The starting design is a nanobody (VHH) that lays its CDR loops across several strands and adjoining loops of its target, a DUF736 domain-containing protein.

Target sequence: MATIGTFTQTDTGFSGDITTLTINAEKVSIVMVDDGTHENAPTHRVYLGKAEIGAGWAKVSTEKREYLSVKIDDPSLPAPLYARLFADEGGRTHSLIWSRTEDRSSNRSAGARPGRRRQG

Starting nanobody: QVQLVESGGGMVQPGGSLRLSCAASGFPFHLFDMSWVRRAPGKGPEWVSTIRFVEGTTNYADSVKGRFTISRDNAKNTLYLQMNSLKPEDTALYYCAATYLGSLPLHWGQGTQVTVSS

Computed backbone of the complex, before any changes:
């Protein structure tokens, strides 16, 4: 489990950087969208500059913490990058946290559910 | 351009009821957690209730459980607080607040006064 980015709140969502051994993306934006009339619709799109590089889904963990489930998938990547965006203590920043395997109890509804309900 | 405008406050006798409204504009209301916070005379802010956007889950301060009901209408961009069995201790300036994914509250209203008459 690793923190791969730190984001600050903006008027339209979040802005920050993503840094791994092979990724150094600056000024990544996570932008609120009103696309969803069903459970599977993303609540956010992820951009690097003008390029859309991913999407996000607002969710609640089993510990009742709100987070954003983030998928980044871009032609330059060998596989999609999955991570979770959580508020840091104090609520001033958010950390993008990656793990090699997700906890199934906290993320069993990521990406694909009918309706507007957001339970795991 | 963001606005949160509370209304529905007033004077009421103990045991009475009021319904507060908070009209929102200038932001995607349906993506925000909405809360009521109150300030009684001589006291700091006290959280009253929250309704989450993700699950629609409601939570209440112990002092208002069973008497107050929070609700929202995303089609009208409006937050509500039904206050029943009002007590003098409920006298306060009531604010609505909008919070996004666990951040500090991003938007606040100016408040509406509730006075439970003496």
């Amino acid at each position: 489990m690793a923190t791969i980015g730190t984001f600050t709140q903006t008027d339209t969502g979040f802005s920050g950087d993503i840094t791994t051994l092979t990724i150094n993306a600056e000024k990544v934006s996570i932008v609120m969208v009103d696309d969803g009339t069903h459970e599977n619709a993303p609540t956010h799109r992820v951009y690097l500059g003008k390029a859309e590089i991913g999407a996000g889904w607002a969710k609640v963990s089993t510990e009742k913490r709100e987070y954003l489930s983030v998928k980044i998938d871009d032609p330059s990547l060998p596989a999609p990058l999955y991570a979770r965006l959580f508020a840091d203590e104090g609520g001033r920043t958010h950390s993008l946290i990656w793990s090699r395997t997700e906890d199934r109890s906290s993320n069993r509804s990521a990406g694909a559910r009918p309706g507007r309900r957001r339970q795991g | 351009q963001v606005q949160l405008v509370e209304s529905g406050g007033g004077m009421v006798q103990p045991g009475g009821s009021l319904r507060l409204s908070c009209a929102a504009s200038g932001f995607p209301f349906h993506l925000f957690d909405m809360s009521w916070v109150r300030r009684a005379p001589g006291k700091g802010p006290e959280w009253v209730s929250t309704i989450r956007f993700v699950e629609g889950t409601t939570n209440y301060a112990d002092s208002v459980k069973g008497r107050f009901t929070i609700s929202r209408d995303n089609a009208k961009n409006t937050l509500y607080l039904q206050m029943n069995s009002l007590k003098p201790e409920d006298t306060a300036l009531y604010y609505c607040a909008a919070t996004y994914l666990g951040s500090l509250p991003l938007h606040w209203g100016q408040g509406t006064q509730v006075t439970v008459s003496s």

Every structure and outcome here reflects a computer prediction of the interface, and none comes from an experiment. Residues are numbered sequentially along each chain, without an antibody numbering scheme.

In CDR1, binder P28, L31 and F32 gather around target M32. In CDR2, binder F53 and V54 cover the target strand from A58 to V60. In CDR3, binder Y100 and L101 lie against target F14, while the rest of the loop reaches target Q9 and G91.

What does D33→R + R52→L + Y100→W + L101→N do to the starting design? Binder D33 sits near the like charge of target E66, and R52 hydrogen-bonds to the backbone of target K64. Y100 touches target F14 and M32 and hydrogen-bonds to target H44. L101 touches target F14 and L68, and its backbone bonds to target H94.

Result: Computed binding goes down, and the starting design stays. The variant has no reliable placement on the target, so contacts cannot show which change is responsible.

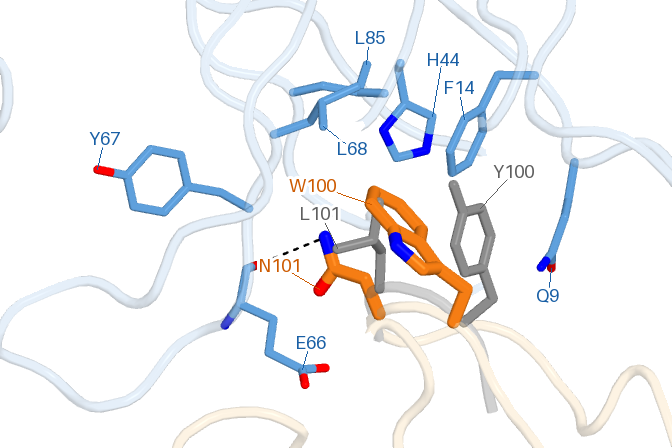
Y100→W and L101→N are shown near target F14, H44 and L68, with old side chains in gray, new ones in orange and target residues in blue. In every panel, a dashed line is a polar contact in that particular model; some don't hold up in repeat predictions, and the text doesn't count them.

How does Y100→Q fare on its own? It removes the CDR3 tyrosine that rests against target F14, M32 and H44 and hydrogen-bonds to that histidine.

Result: The variant is predicted to bind better and becomes the best design so far. Q100 still touches target M32, and it now hydrogen-bonds to target Q9 and the backbone of target T10. A flexible amide that both donates and accepts hydrogen bonds probably suits these polar groups better than an aromatic ring does.

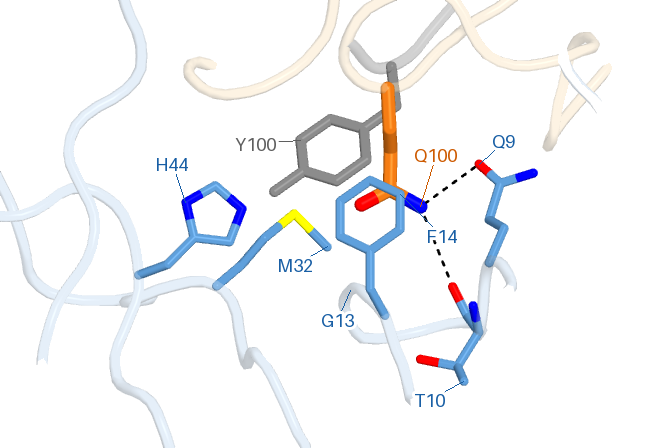
Y100→Q is shown with target Q9, T10, F14, M32 and H44.

What happens with L106→F? This CDR3 leucine rests against target Q9.

Result: Computed binding falls, so leucine stays. F106 still meets target Q9 and also reaches target D11. A nonpolar ring beside an acidic loop residue may be a poor match, though the contacts alone do not explain the loss.

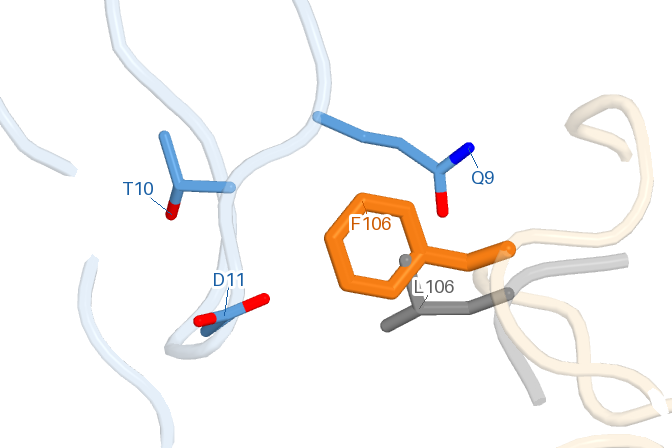
L106→F is shown beside target Q9, T10 and D11.

What comes of L31→N + Q100→T + L101→H + L104→H? In CDR1, L31 touches target M32 and T43. In CDR3, Q100 bonds to target Q9 and T10, and L101 meets target F14, L68 and H94. L104 lies against target G91 and R92, bonding backbone to backbone with the glycine.

Result: This variant is predicted to bind far worse and is dropped. Its position on the target is uncertain. Making the leucines polar while shortening the glutamine plausibly removes both nonpolar packing and hydrogen bonds, but the effects cannot be separated.

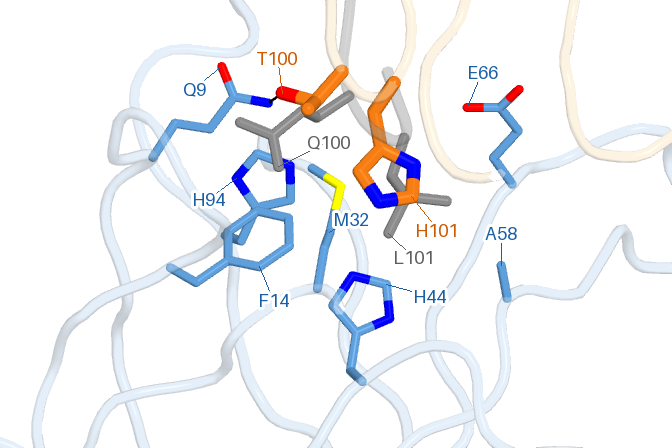
L101→H and Q100→T are shown among target Q9, F14, M32 and H94.

How does the design respond to S103→Q? The hydroxyl of this CDR3 serine hydrogen-bonds to target Q9.

Result: Computed binding drops sharply, and serine is kept. Q103 lies against target A87 and G91, without the bond to target Q9. Binder Q100 also loses its bonds to target Q9 and T10. The longer side chain seems to shift the loop, disturbing contacts beyond its own.

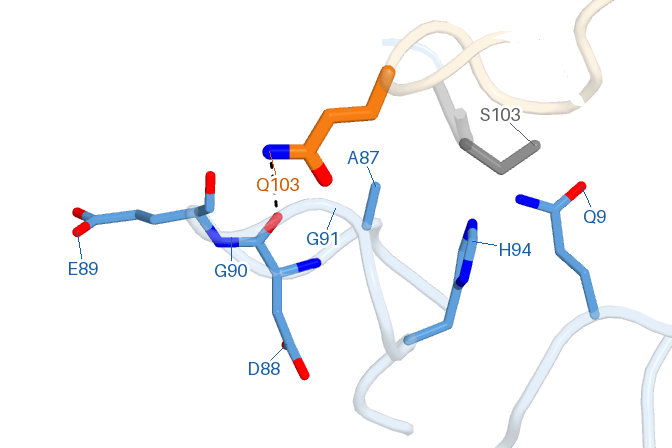
S103→Q is shown with target Q9, A87 and G91.

What is the effect of P28→I + G102→L + S103→N + L106→M? P28 in CDR1 touches target M32. In CDR3, G102 only grazes target E66, A87 and G91, while S103 and L106 both meet target Q9.

Result: The variant is predicted to bind worse, and none of it carries forward. I28 extends to target V33 and D34, N103 bonds to target H94, and M106 stays on target Q9. L102 fits among target F14, E66, Y67 and L85, with its backbone bonded to target H94. Meanwhile binder L101 trades target F14 and H94 for E66, and Q100 loses its bond to target Q9. The new contacts may simply displace more useful ones.

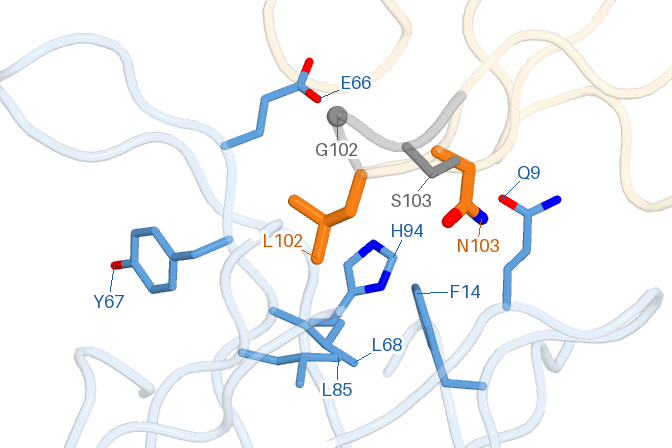
G102→L and S103→N are shown among target Q9, F14, E66, Y67, L85 and H94.

Where does R52→N + G102→S + S103→Y + L106→G lead? R52 in CDR2 bonds to the backbone of target K64 and leans on target E66. In CDR3, G102 makes only glancing contact, S103 bonds to target Q9, and L106 rests on that same residue.

Result: Computed binding goes far down, leaving the best design so far unchanged. No dependable bound arrangement emerges. The bulky tyrosine is a reasonable suspect, given the effect of glutamine at binder position 103, but this variant does not isolate it.

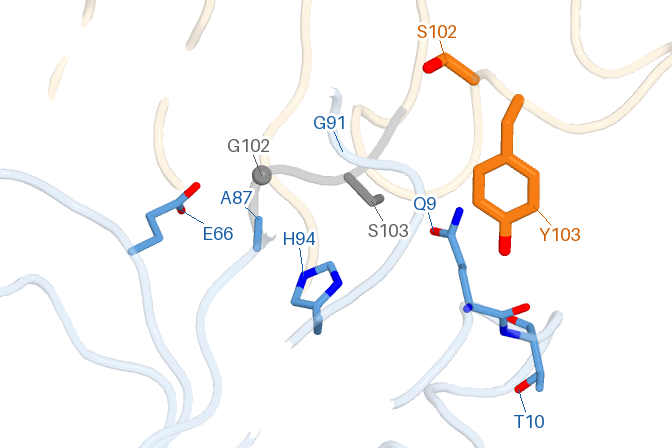
S103→Y and G102→S are laid onto the earlier design's pose, near target Q9, E66, G91 and H94.

What about S103→A? This takes away the hydroxyl through which the CDR3 serine bonds to target Q9.

Result: Computed binding stays about level, and serine remains. A103 still touches target Q9. Since alanine is tolerated and glutamine is not, small size probably matters more here than the hydrogen bond.

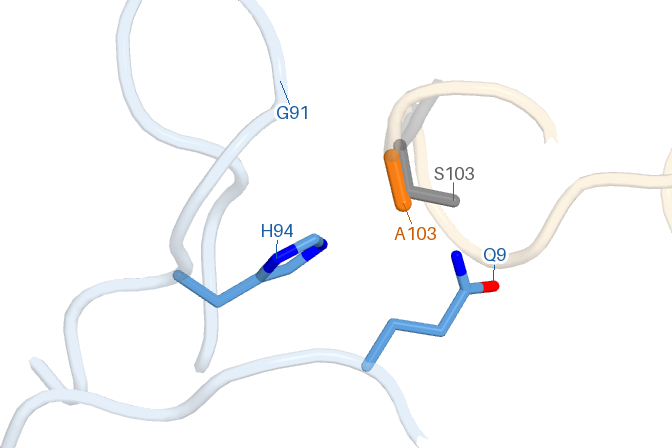
S103→A is shown with target Q9, G91 and H94.

What follows from R52→S? The long CDR2 arginine lies against target E66 and bonds to the backbone of target K64.

Result: Computed binding goes up, making this the best design so far. S52 hydrogen-bonds directly to target E66. In CDR3, Q100 gains a bond to the backbone of target G13, and L101 gains contact with target E66. Removing the arginine may let both loops settle more favorably.

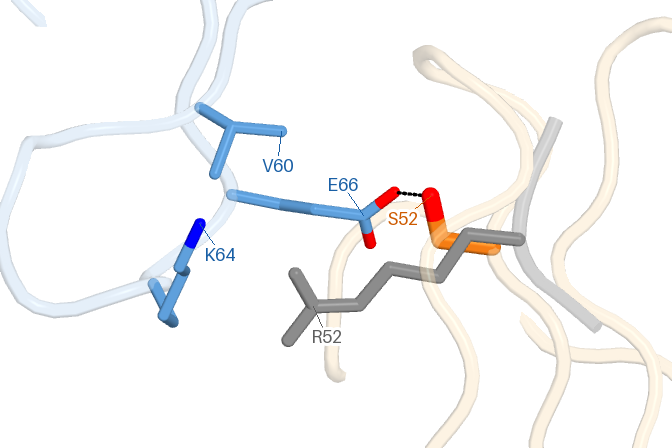
R52→S is shown beside target V60, K64 and E66.

How does F53→L + T99→S + G102→S + L104→A compare? F53 in CDR2 touches target A58. In CDR3, T99 has no consistent partner and G102 brushes target E66, A87, G91 and H94. L104 rests on target G91 and R92, while its backbone bonds to target Q9 and G91.

Result: Predicted to bind better, this variant becomes the best design so far. S102 bonds to target E66 through both its hydroxyl and its backbone. A104 keeps the backbone bonds without the leucine's packing, L53 still touches target A58, and S99 has no steady contact. The new bonds to the target's carboxylate are a plausible source of the gain, although no single change can be credited.

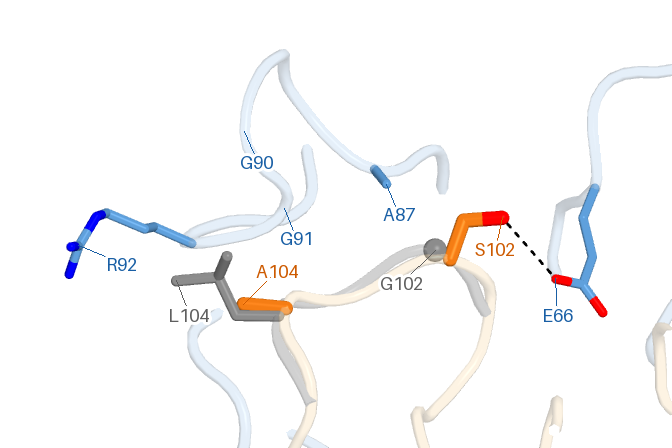
L104→A and G102→S are shown with target E66, G91 and R92.

What does P28→I + L53→F + A104→L + L106→T bring? P28 in CDR1 now touches target M32 and D34, and L53 in CDR2 touches target A58. In CDR3, the backbone of A104 bonds to target Q9 and G91, and L106 lies against target Q9.

Result: Computed binding declines, and the variant is set aside. F53 adds contact with target T43, and L104 with target R92, but I28 leaves target M32 and T106 hardly reaches target Q9. Binder residues 100 and 104 lose their bonds to target Q9, and S52 loses its bond to target E66. Binder S103 does pack against target Q9, yet the weakened polar network probably outweighs the added packing.

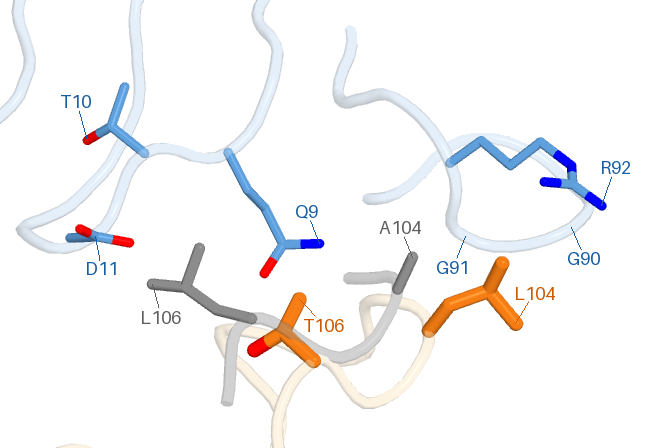
A104→L and L106→T are shown near target Q9, G91 and R92.

Which way does L31→Y move the prediction? This CDR1 leucine sits against target M32 and T43.

Result: The variant is predicted to bind worse, so leucine stays. Y31 keeps those partners and hydrogen-bonds to the backbone of target V33 and G36, while binder P28 loses contact with target D34. The contacts do not clearly explain the outcome, though the larger ring may nudge CDR1 out of place.

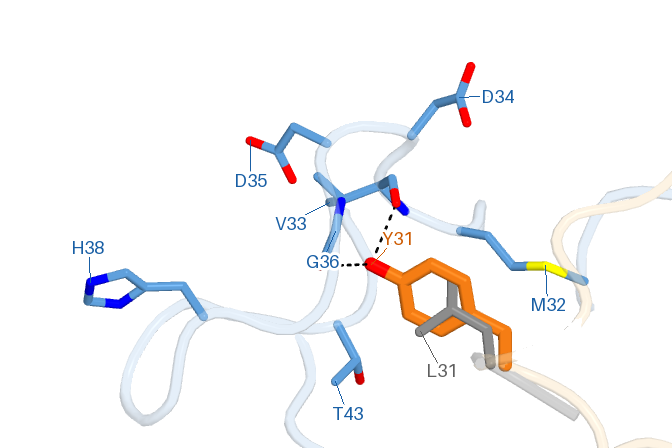
L31→Y is shown with target M32, V33, D34, G36 and T43.

How does L101→G turn out? This CDR3 leucine sits among target F14, E66 and L68, and its backbone bonds to target H94.

Result: Computed binding falls steeply, and leucine is retained. The variant cannot be placed on the target with confidence. The leucine likely acts as a hydrophobic anchor, and glycine both removes that anchor and makes the loop more flexible.

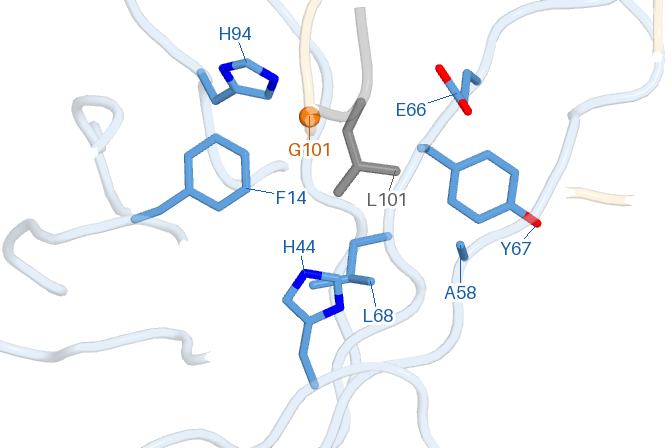
L101→G is laid onto the earlier design's pose, near target F14, E66, L68 and H94.

What does Q100→Y do in the present setting? The CDR3 glutamine now touches target Q9, G13 and F14, bonding to target Q9 and the backbone of target T10 and G13.

Result: With tyrosine restored, the design is predicted to bind far worse, so glutamine stays. Y100 returns to target F14, M32 and H44. Binder L31 loses target M32, and binder L53 and V54 lose target A58. The ring appears both to forfeit the glutamine's hydrogen bonds and to alter how the other loops sit.

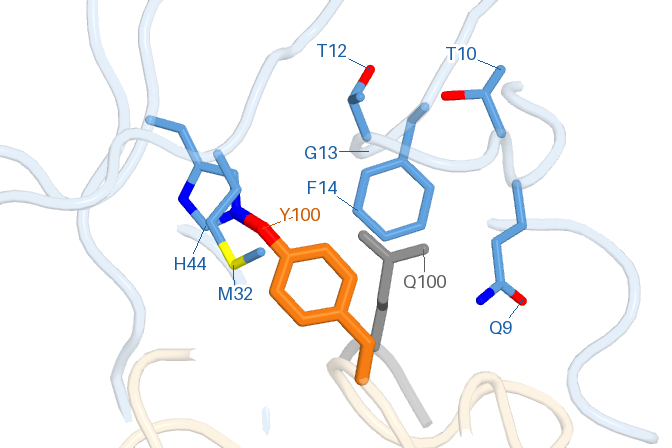
Q100→Y is shown among target Q9, T10, G13, F14, M32 and H44.

What happens with S52→Y? This CDR2 serine hydrogen-bonds to target E66.

Result: There is little difference in computed binding, and serine is kept. Y52 lies against target E66 without the hydrogen bond. Binder T57 gains contact with target V60, and the backbone of binder T58 bonds to target K64. These gains may offset the loss, suggesting that the position does not strictly need a small residue.

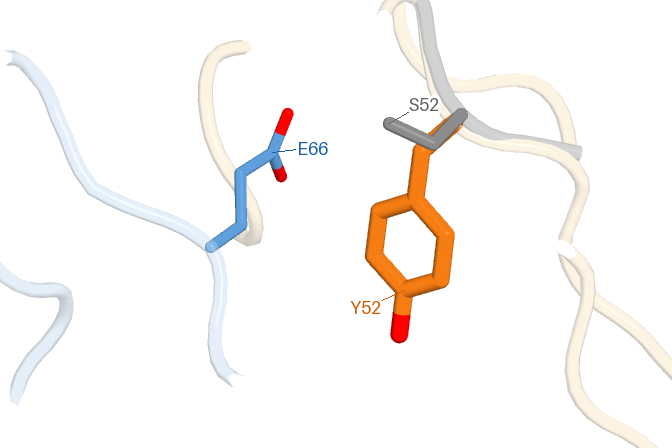
S52→Y is shown beside target E66.

How does L53→K fare? This CDR2 leucine rests on the methyl side chain of target A58.

Result: Computed binding goes down by a large margin, and the change is discarded. K53 only skims target T43, A58 and E66. The backbone of binder Q100 gains a bond to target Q9, but P28 loses target M32 and D34, and L31 loses target T43. A charged side chain probably suits this nonpolar spot poorly, even with a glutamate nearby.

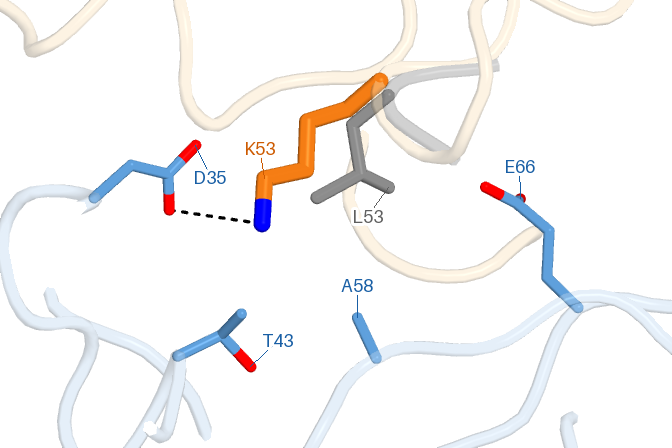
L53→K is shown with target D35, T43, A58 and E66.

The best design overall carries R52→S + F53→L + T99→S + Y100→Q + G102→S + L104→A. It is predicted to bind far better than the starting design, and its interface is modelled with confidence.

Final nanobody: QVQLVESGGGMVQPGGSLRLSCAASGFPFHLFDMSWVRRAPGKGPEWVSTISLVEGTTNYADSVKGRFTISRDNAKNTLYLQMNSLKPEDTALYYCAASQLSSAPLHWGQGTQVTVSS

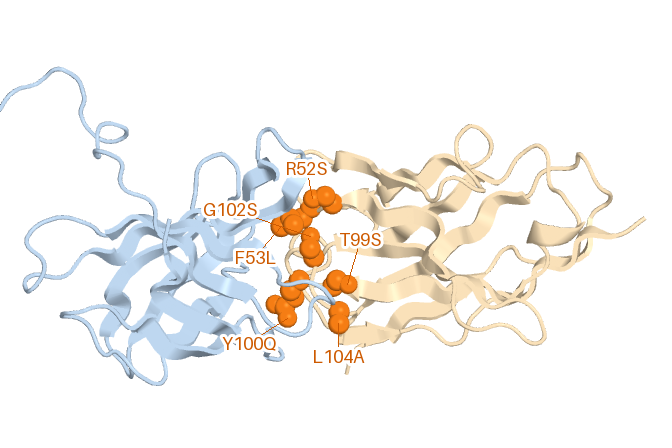
The whole final complex is shown with the target in pale blue, the binder in pale orange and the side chains that differ from the start as orange spheres.

Against this target, the predictions favor a CDR3 that pairs a hydrophobic anchor with well-placed hydrogen bonds. The clearest preferences are leucine at binder position 101, against target F14 and L68, and glutamine at 100, bonding to target Q9 and the nearby backbone. Binder position 103 does best small, as serine or alanine. Serine at 102, facing target E66, and alanine at 104, which bonds through its backbone, are supported only as part of a combined change.

Around that core, the predictions favor nonpolar side chains: binder L31 on target M32 and T43, L53 on target A58, and L106 on target Q9. Binder position 52 does better with serine than with arginine and accepts tyrosine about equally well. The binder changes to avoid are tyrosine at 100, glycine at 101, a long side chain at 103, lysine at 53 and, less severely, tyrosine at 31 or phenylalanine at 106. Larger side chains often add contacts here while computed binding falls, so each new contact should be weighed against those it displaces.